User: The target is an archaeal cysteine methyltransferase.

Target sequence: MNFQERVLELCKKIPCGRVTTYKEIGKALGGKGQVYRAVGRALHDNKLLVVVPCHRVVASDGGLGGYSKGVDKKIKLLKKEGVIIKNNKINLKKYLFRFKK

Starting minibinder: GESIEEKEKEDDVFELLIEFYEALQEPGQEEKARKVLNFIIARLEKMSPEEAEESILNYRYMRDYIKENSEANRELKKKLSKIIDALERKLQ

The two are predicted to dock like this:
Amino acid sequence: MNFQERVLELCKKIPCGRVTTYKEIGKALGGKGQVYRAVGRALHDNKLLVVVPCHRVVASDGGLGGYSKGVDKKIKLLKKEGVIIKNNKINLKKYLFRFKK
Amino acid sequence: GESIEEKEKEDDVFELLIEFYEALQEPGQEEKARKVLNFIIARLEKMSPEEAEESILNYRYMRDYIKENSEANRELKKKLSKIIDALERKLQ
Repeated sequence: MNFQERVLELCKKIPCGRVTTYKEIGKALGGKGQVYRAVGRALHDNKLLVVVPCHRVVASDGGLGGYSKGVDKKIKLLKKEGVIIKNNKINLKKYLFRFKK
Repeated sequence: GESIEEKEKEDDVFELLIEFYEALQEPGQEEKARKVLNFIIARLEKMSPEEAEESILNYRYMRDYIKENSEANRELKKKLSKIIDALERKLQ
């Protein structure tokens, strides 16, 4: 599998009602700092936005980050899944999904 | 003023497709999956070529995802094939 495919396969594992971070995906791939930016680019290029839930990937500070269909759509989807967003931030202590090693 | 269910019917096609895919993954949600897919079908004629291009890979994936292990699943796959054919025509 190429890098984008590996990112998208990890993204499929994020349950409804939870989120993960670009950093967590990058760590699951065995990468470091520069890999985290590449994760963001791979998610931006995703063409399977329904099957691969890119809207569940957020920044390490709980900030929403980008989404191919816009931040307002990202917020709407996360709220429908039961994720509470306050001041454009998500409480990662409550919602963070971590991949198994 | 319409009911809450009618407001949910006003979700855009992208949101309906997410709902359909979630229903496919949950045991006991087959009737919901069928109903949601019918709402998508009702909106196909007004779908733009841009919307078709954005979504067609998801429909193909979902058709391949559904196992042919029941008449209900075969019916869903037939409906997805009709949707894909309609989207392909919009992209021509």

Model: All structures here, and the effect of every swap, are inferred from predictions rather than measured.

User: True or false: with D12E, the binder no longer binds the target as well as the starting design.

Model: True, it is predicted to bind less well. The binder's D12, in a loop, forms a salt bridge with the target's K73. Glutamate has the same charge but finds no steady partner, and the neighbouring D11 loses its bridge to target K80. The extra length probably spoils the geometry. The starting design remains the incumbent.

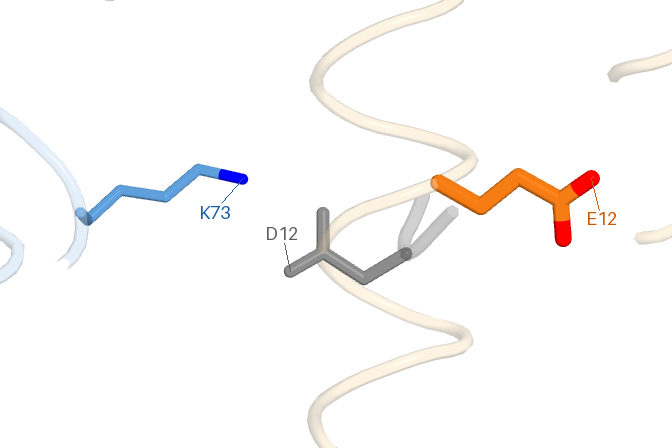
D12E beside target K73, with the old side chain gray, the new one orange and the target residue blue. The close-ups each come from a single predicted structure, whose polar contacts are dashed; the text counts only contacts that most of the models share.

User: Does binding survive E15D/N58S intact?

Model: No, predicted binding weakens sharply. On binder helix 2, E15 bridges to target K73, K76 and K80, whereas D15 only grazes K73 and L77. On helix 4, N58 rests against target L48 and V50 and hydrogen-bonds to the backbone of V50 and V51; S58 hardly reaches that loop. Both replacements look too short, though their effects can't be separated.

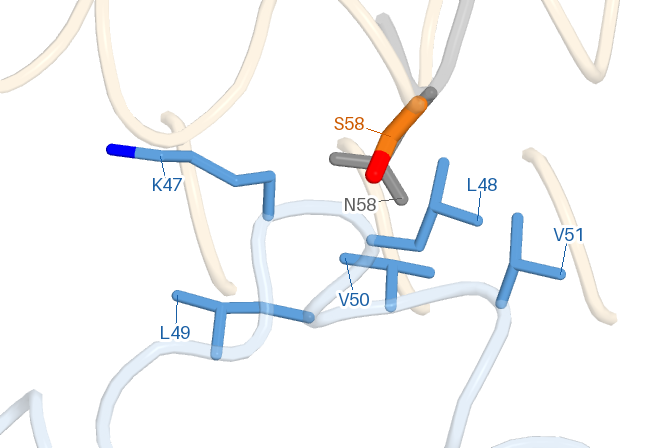
N58S with target residues K47 through V51.

User: Is the N58D mutant predicted to be the better binder here?

Model: Yes, predicted better, and it becomes the incumbent. D58 keeps the asparagine's contacts, adds a hydrogen bond to the backbone of target L49 and now lies against V51. Aspartate is about the same size, but both its side-chain oxygens accept hydrogen bonds, which likely suits the loop's backbone NH groups. Binder F14 also gains contact with target K73, and binder M62 with target V51.

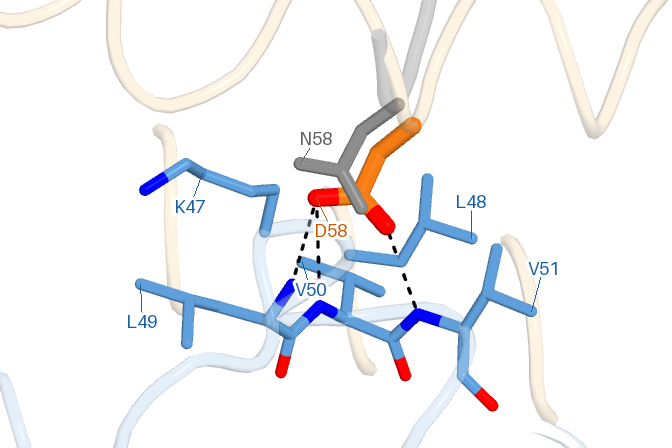
N58D with target K47, L48, L49, V50 and V51.

User: Does L17A/I18V leave binding unchanged?

Model: No, modelled binding goes up, so both swaps join N58D in the incumbent. These helix 2 residues shrink yet keep their partners: A17 touches target V50, and V18 touches V50 and L77. Binder F14 picks up target Y67, while binder E15 loses its bridge to target K80 and binder M62 leaves target V51. Less bulk may let the helix settle more comfortably, but neither swap can be credited alone.

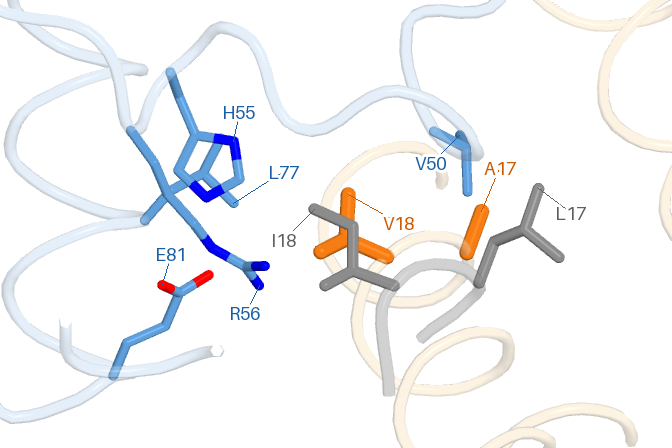
L17A and I18V with target residues including V50 and L77.

User: Does Q25K/K67P represent an improvement in binding?

Model: No, the prediction is a large regression. Neither Q25, on binder helix 2, nor K67, in a binder loop, has a steady target contact. The new K25 sits near target R56, where like charges may repel. Meanwhile binder D58 loses its hydrogen bond to target V51, and binder M62 comes off target V50. This mutant alone can't tell us which swap is responsible.

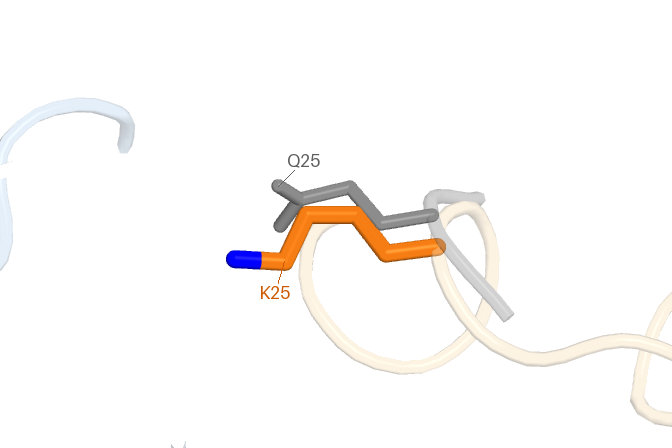
Q25K, with no target residue close enough to draw.

User: With K67P alone, is binding tightened or loosened?

Model: Greatly loosened, by the look of the prediction, so this swap does damage without Q25K. P67 has no steady target contact either, yet D58 again loses its bond to target V51, and M62 its contact with target V50. New contacts, including a hydrogen bond from binder S55 to target K69, don't compensate. Proline restricts the backbone and may shift the preceding helix 4.

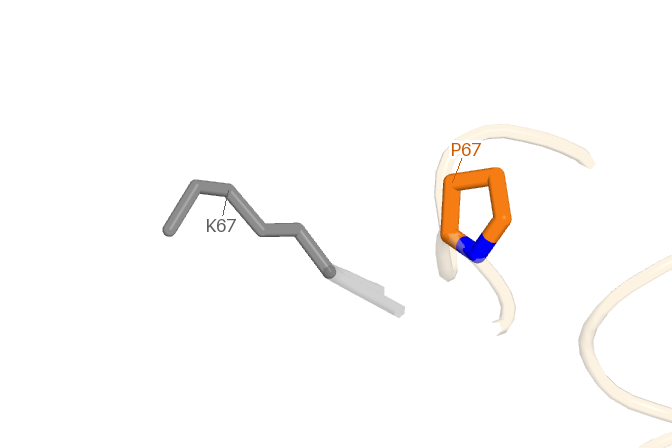
K67P, with the old binder laid onto the new pose and no target residue in drawing range.

User: True or false: with K35Q/A42G, the binder no longer binds as well as the incumbent.

Model: False; it is expected to bind about as well. Both positions lie on binder helix 3, without a lasting target contact before or after. With no clear gain, the incumbent stays.

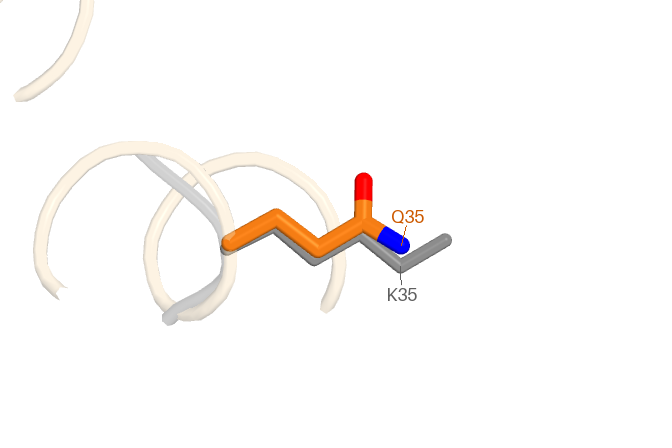
K35Q, with no target residue near enough to show.

User: Does binding come through E15Q/E22R intact?

Model: No, computed binding weakens greatly. On binder helix 2, E15 pairs with target K73 and K76, and E22 with target R56. Neutral Q15 still touches K76 and hydrogen-bonds to it, but forms no salt bridge. R22 reverses the charge and lies against target C16 instead. This positive surface seems to need acidic partners, though each swap's share is unknown.

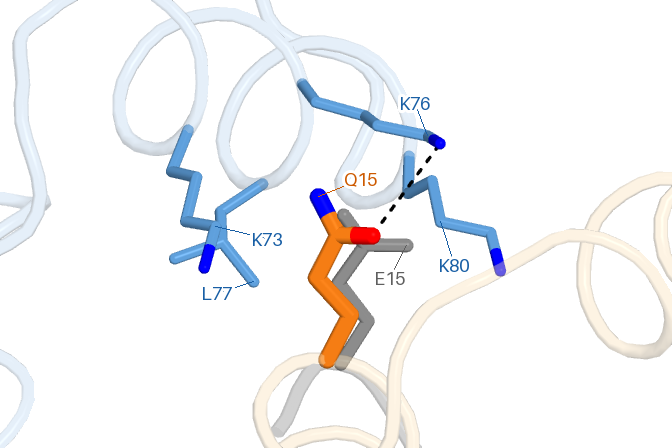
E15Q with target K73, K76, L77 and K80.

User: Is D58M predicted to be the better binder?

Model: No, predicted far worse. The binder's D58 hydrogen-bonds to the backbone of target L49, V50 and V51, whereas methionine merely leans on V50. Binder D11 also loses its bridge to target K80, and binder A17 its contact with target V50. Despite the loop's greasy side chains, what it apparently needs here is a polar partner for its backbone.

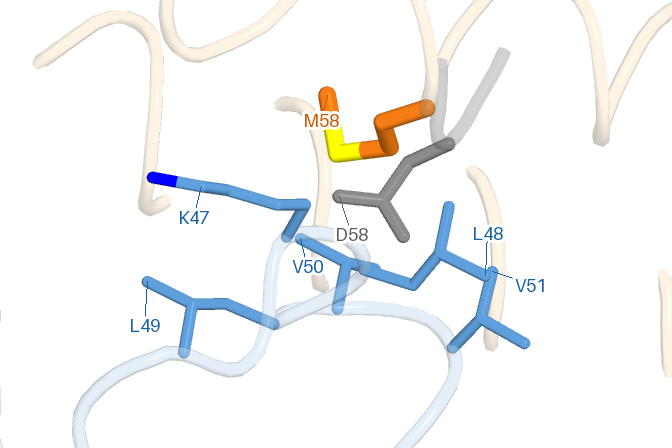
D58M with target residues K47 through V51.

User: Does E45D leave binding unchanged?

Model: Yes, essentially unchanged in the prediction, and the swap isn't kept. Neither acid at this helix 3 position engages the target. Binder F14 loses contact with target Y67, which suggests that contact is dispensable.

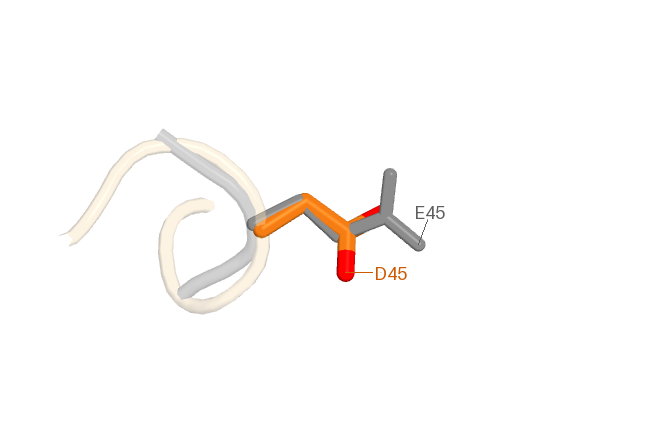
E45D, with no target residue in drawing range.

User: Does M62I/K67P improve binding to the target?

Model: No, it is a large predicted step back. M62, on binder helix 4, rests on target V50; I62 has no steady contact, and nor does P67 in the binder loop. Binder D58 loses its contact with target L48 and its bond to V51. Since K67P is very damaging alone, this says little about isoleucine itself.

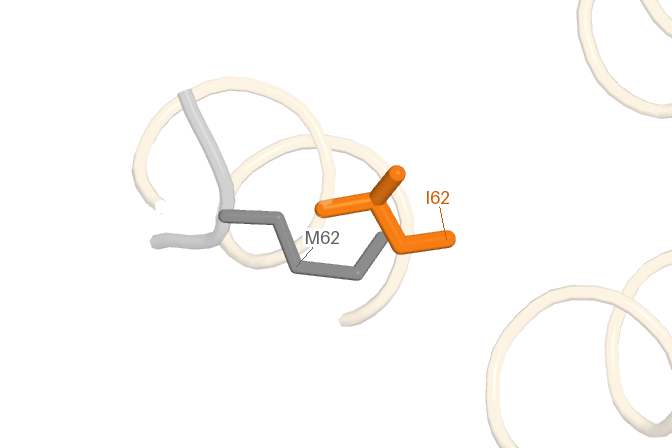
M62I, with the old binder overlaid on the new pose and no target residue close enough to draw.

User: With E2M/A86V, is binding tightened or loosened?

Model: Seemingly neither, as modelled. Binder position 2, in a loop near the chain's start, and position 86, on helix 5, have no steady target partner with either side chain. The incumbent stands.

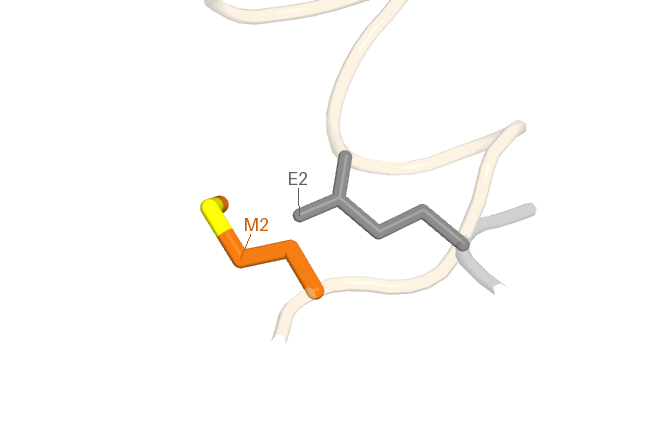
E2M, with the old binder laid onto the new pose and no target residue near enough to show.

User: True or false: with A86V alone, the binder falls behind the incumbent.

Model: False; predicted binding is about the same, and the swap is left out. The larger valine engages the target no more than alanine does. The previous tie is therefore unlikely to hide opposing effects.

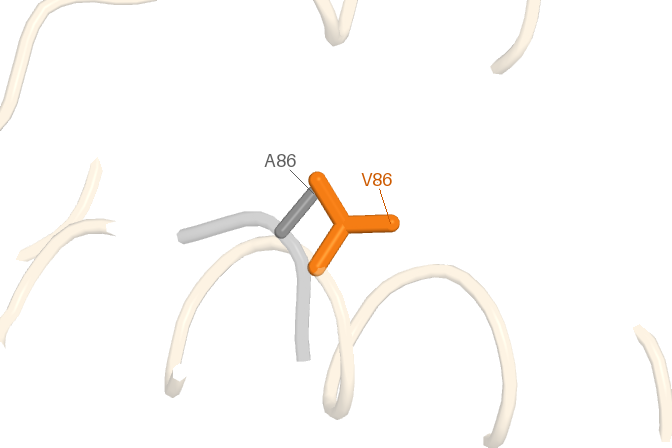
A86V, with no target residue close enough to draw.

User: Does binding survive D11F/M62I intact?

Model: No, it is predicted to weaken severely. In the binder's loop, D11 gives up its salt bridge to target K80 for an uncharged ring that only brushes the lysine. On helix 4, I62 scarcely reaches target V50, perhaps because branched isoleucine lacks methionine's length and flexibility. Binder D58 also loses its bond to target V51. Either swap, or both, could be responsible.

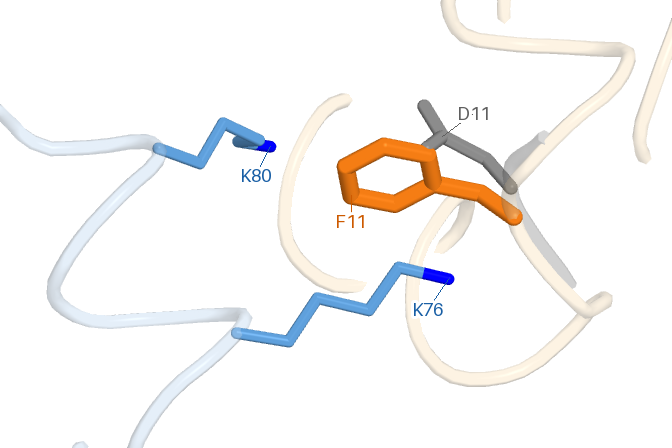
D11F with target K76 and K80.

User: Is the Y21F mutant predicted to be the better binder?

Model: No, predicted comparable, so the incumbent keeps Y21. Either ring on binder helix 2 sits against target V51, suggesting that the hydroxyl contributes little.

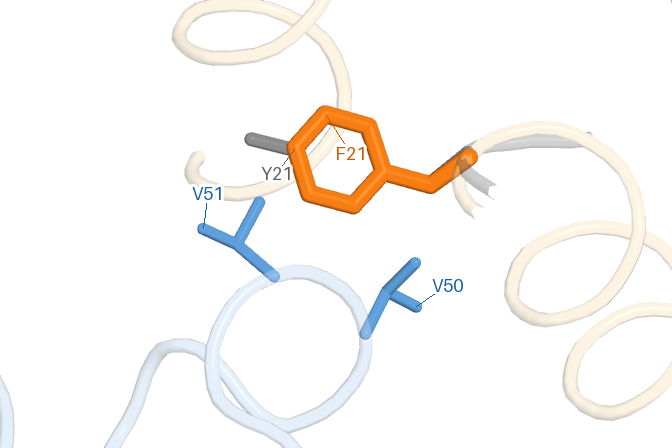
Y21F with target V50 and V51.

User: Does F14L leave binding unchanged?

Model: Yes, computed binding is about level, and F14 stays. From binder helix 2, F14 touches target L49, V50, Y67, K69 and K73, while leucine retains only K73. Binder E15 shifts its packing from target K73 to L77 and K80, and binder Y21 gains target V50. That may compensate, but the contacts don't fully explain the tie.

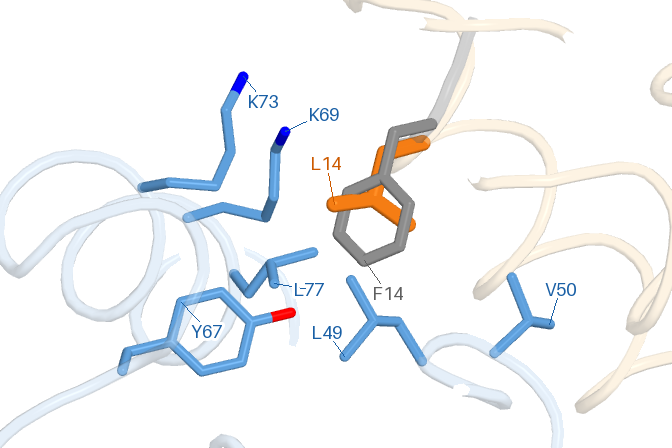
F14L with target L49, V50, Y67, K69, K73 and L77.

User: Which design is best overall?

Model: The incumbent carrying L17A/I18V/N58D, which has a confidently modelled interface and is predicted to bind far better than the start.

Final sequence: GESIEEKEKEDDVFELAVEFYEALQEPGQEEKARKVLNFIIARLEKMSPEEAEESILDYRYMRDYIKENSEANRELKKKLSKIIDALERKLQ

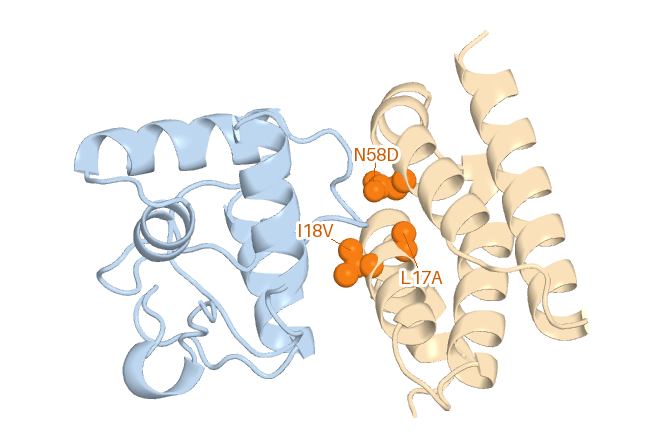
The whole final complex, with the target pale blue, the binder pale orange and the side chains changed by L17A/I18V/N58D as orange spheres.

User: What does this target want from a binder?

Model: The predictions favor a short hydrogen-bond acceptor at binder position 58, facing the backbone of target L49 to V51. Aspartate beats asparagine, and methionine does far worse.

Around it, they favor hydrophobic cover for target V50, V51 and L77, supplied by binder F14, A17, V18, Y21, Y61 and M62. The smaller pair at 17 and 18 does better, while leucine at 14 or phenylalanine at 21 is tolerated.

They also favor acids opposite the target's positive residues: binder D11 and E19 for K80, D12 for K73, E15 for K73 and K76, E22 for R56, and E54 for K69. Length appears to matter as well as charge, as D12E suggests.

The predictions argue against proline at binder position 67, even though it has no steady target contact. Less certainly, because these swaps appear only in pairs, they argue against shortening binder E15 or residue 58, replacing M62 with isoleucine, removing interface acids, or putting positive charge near target R56.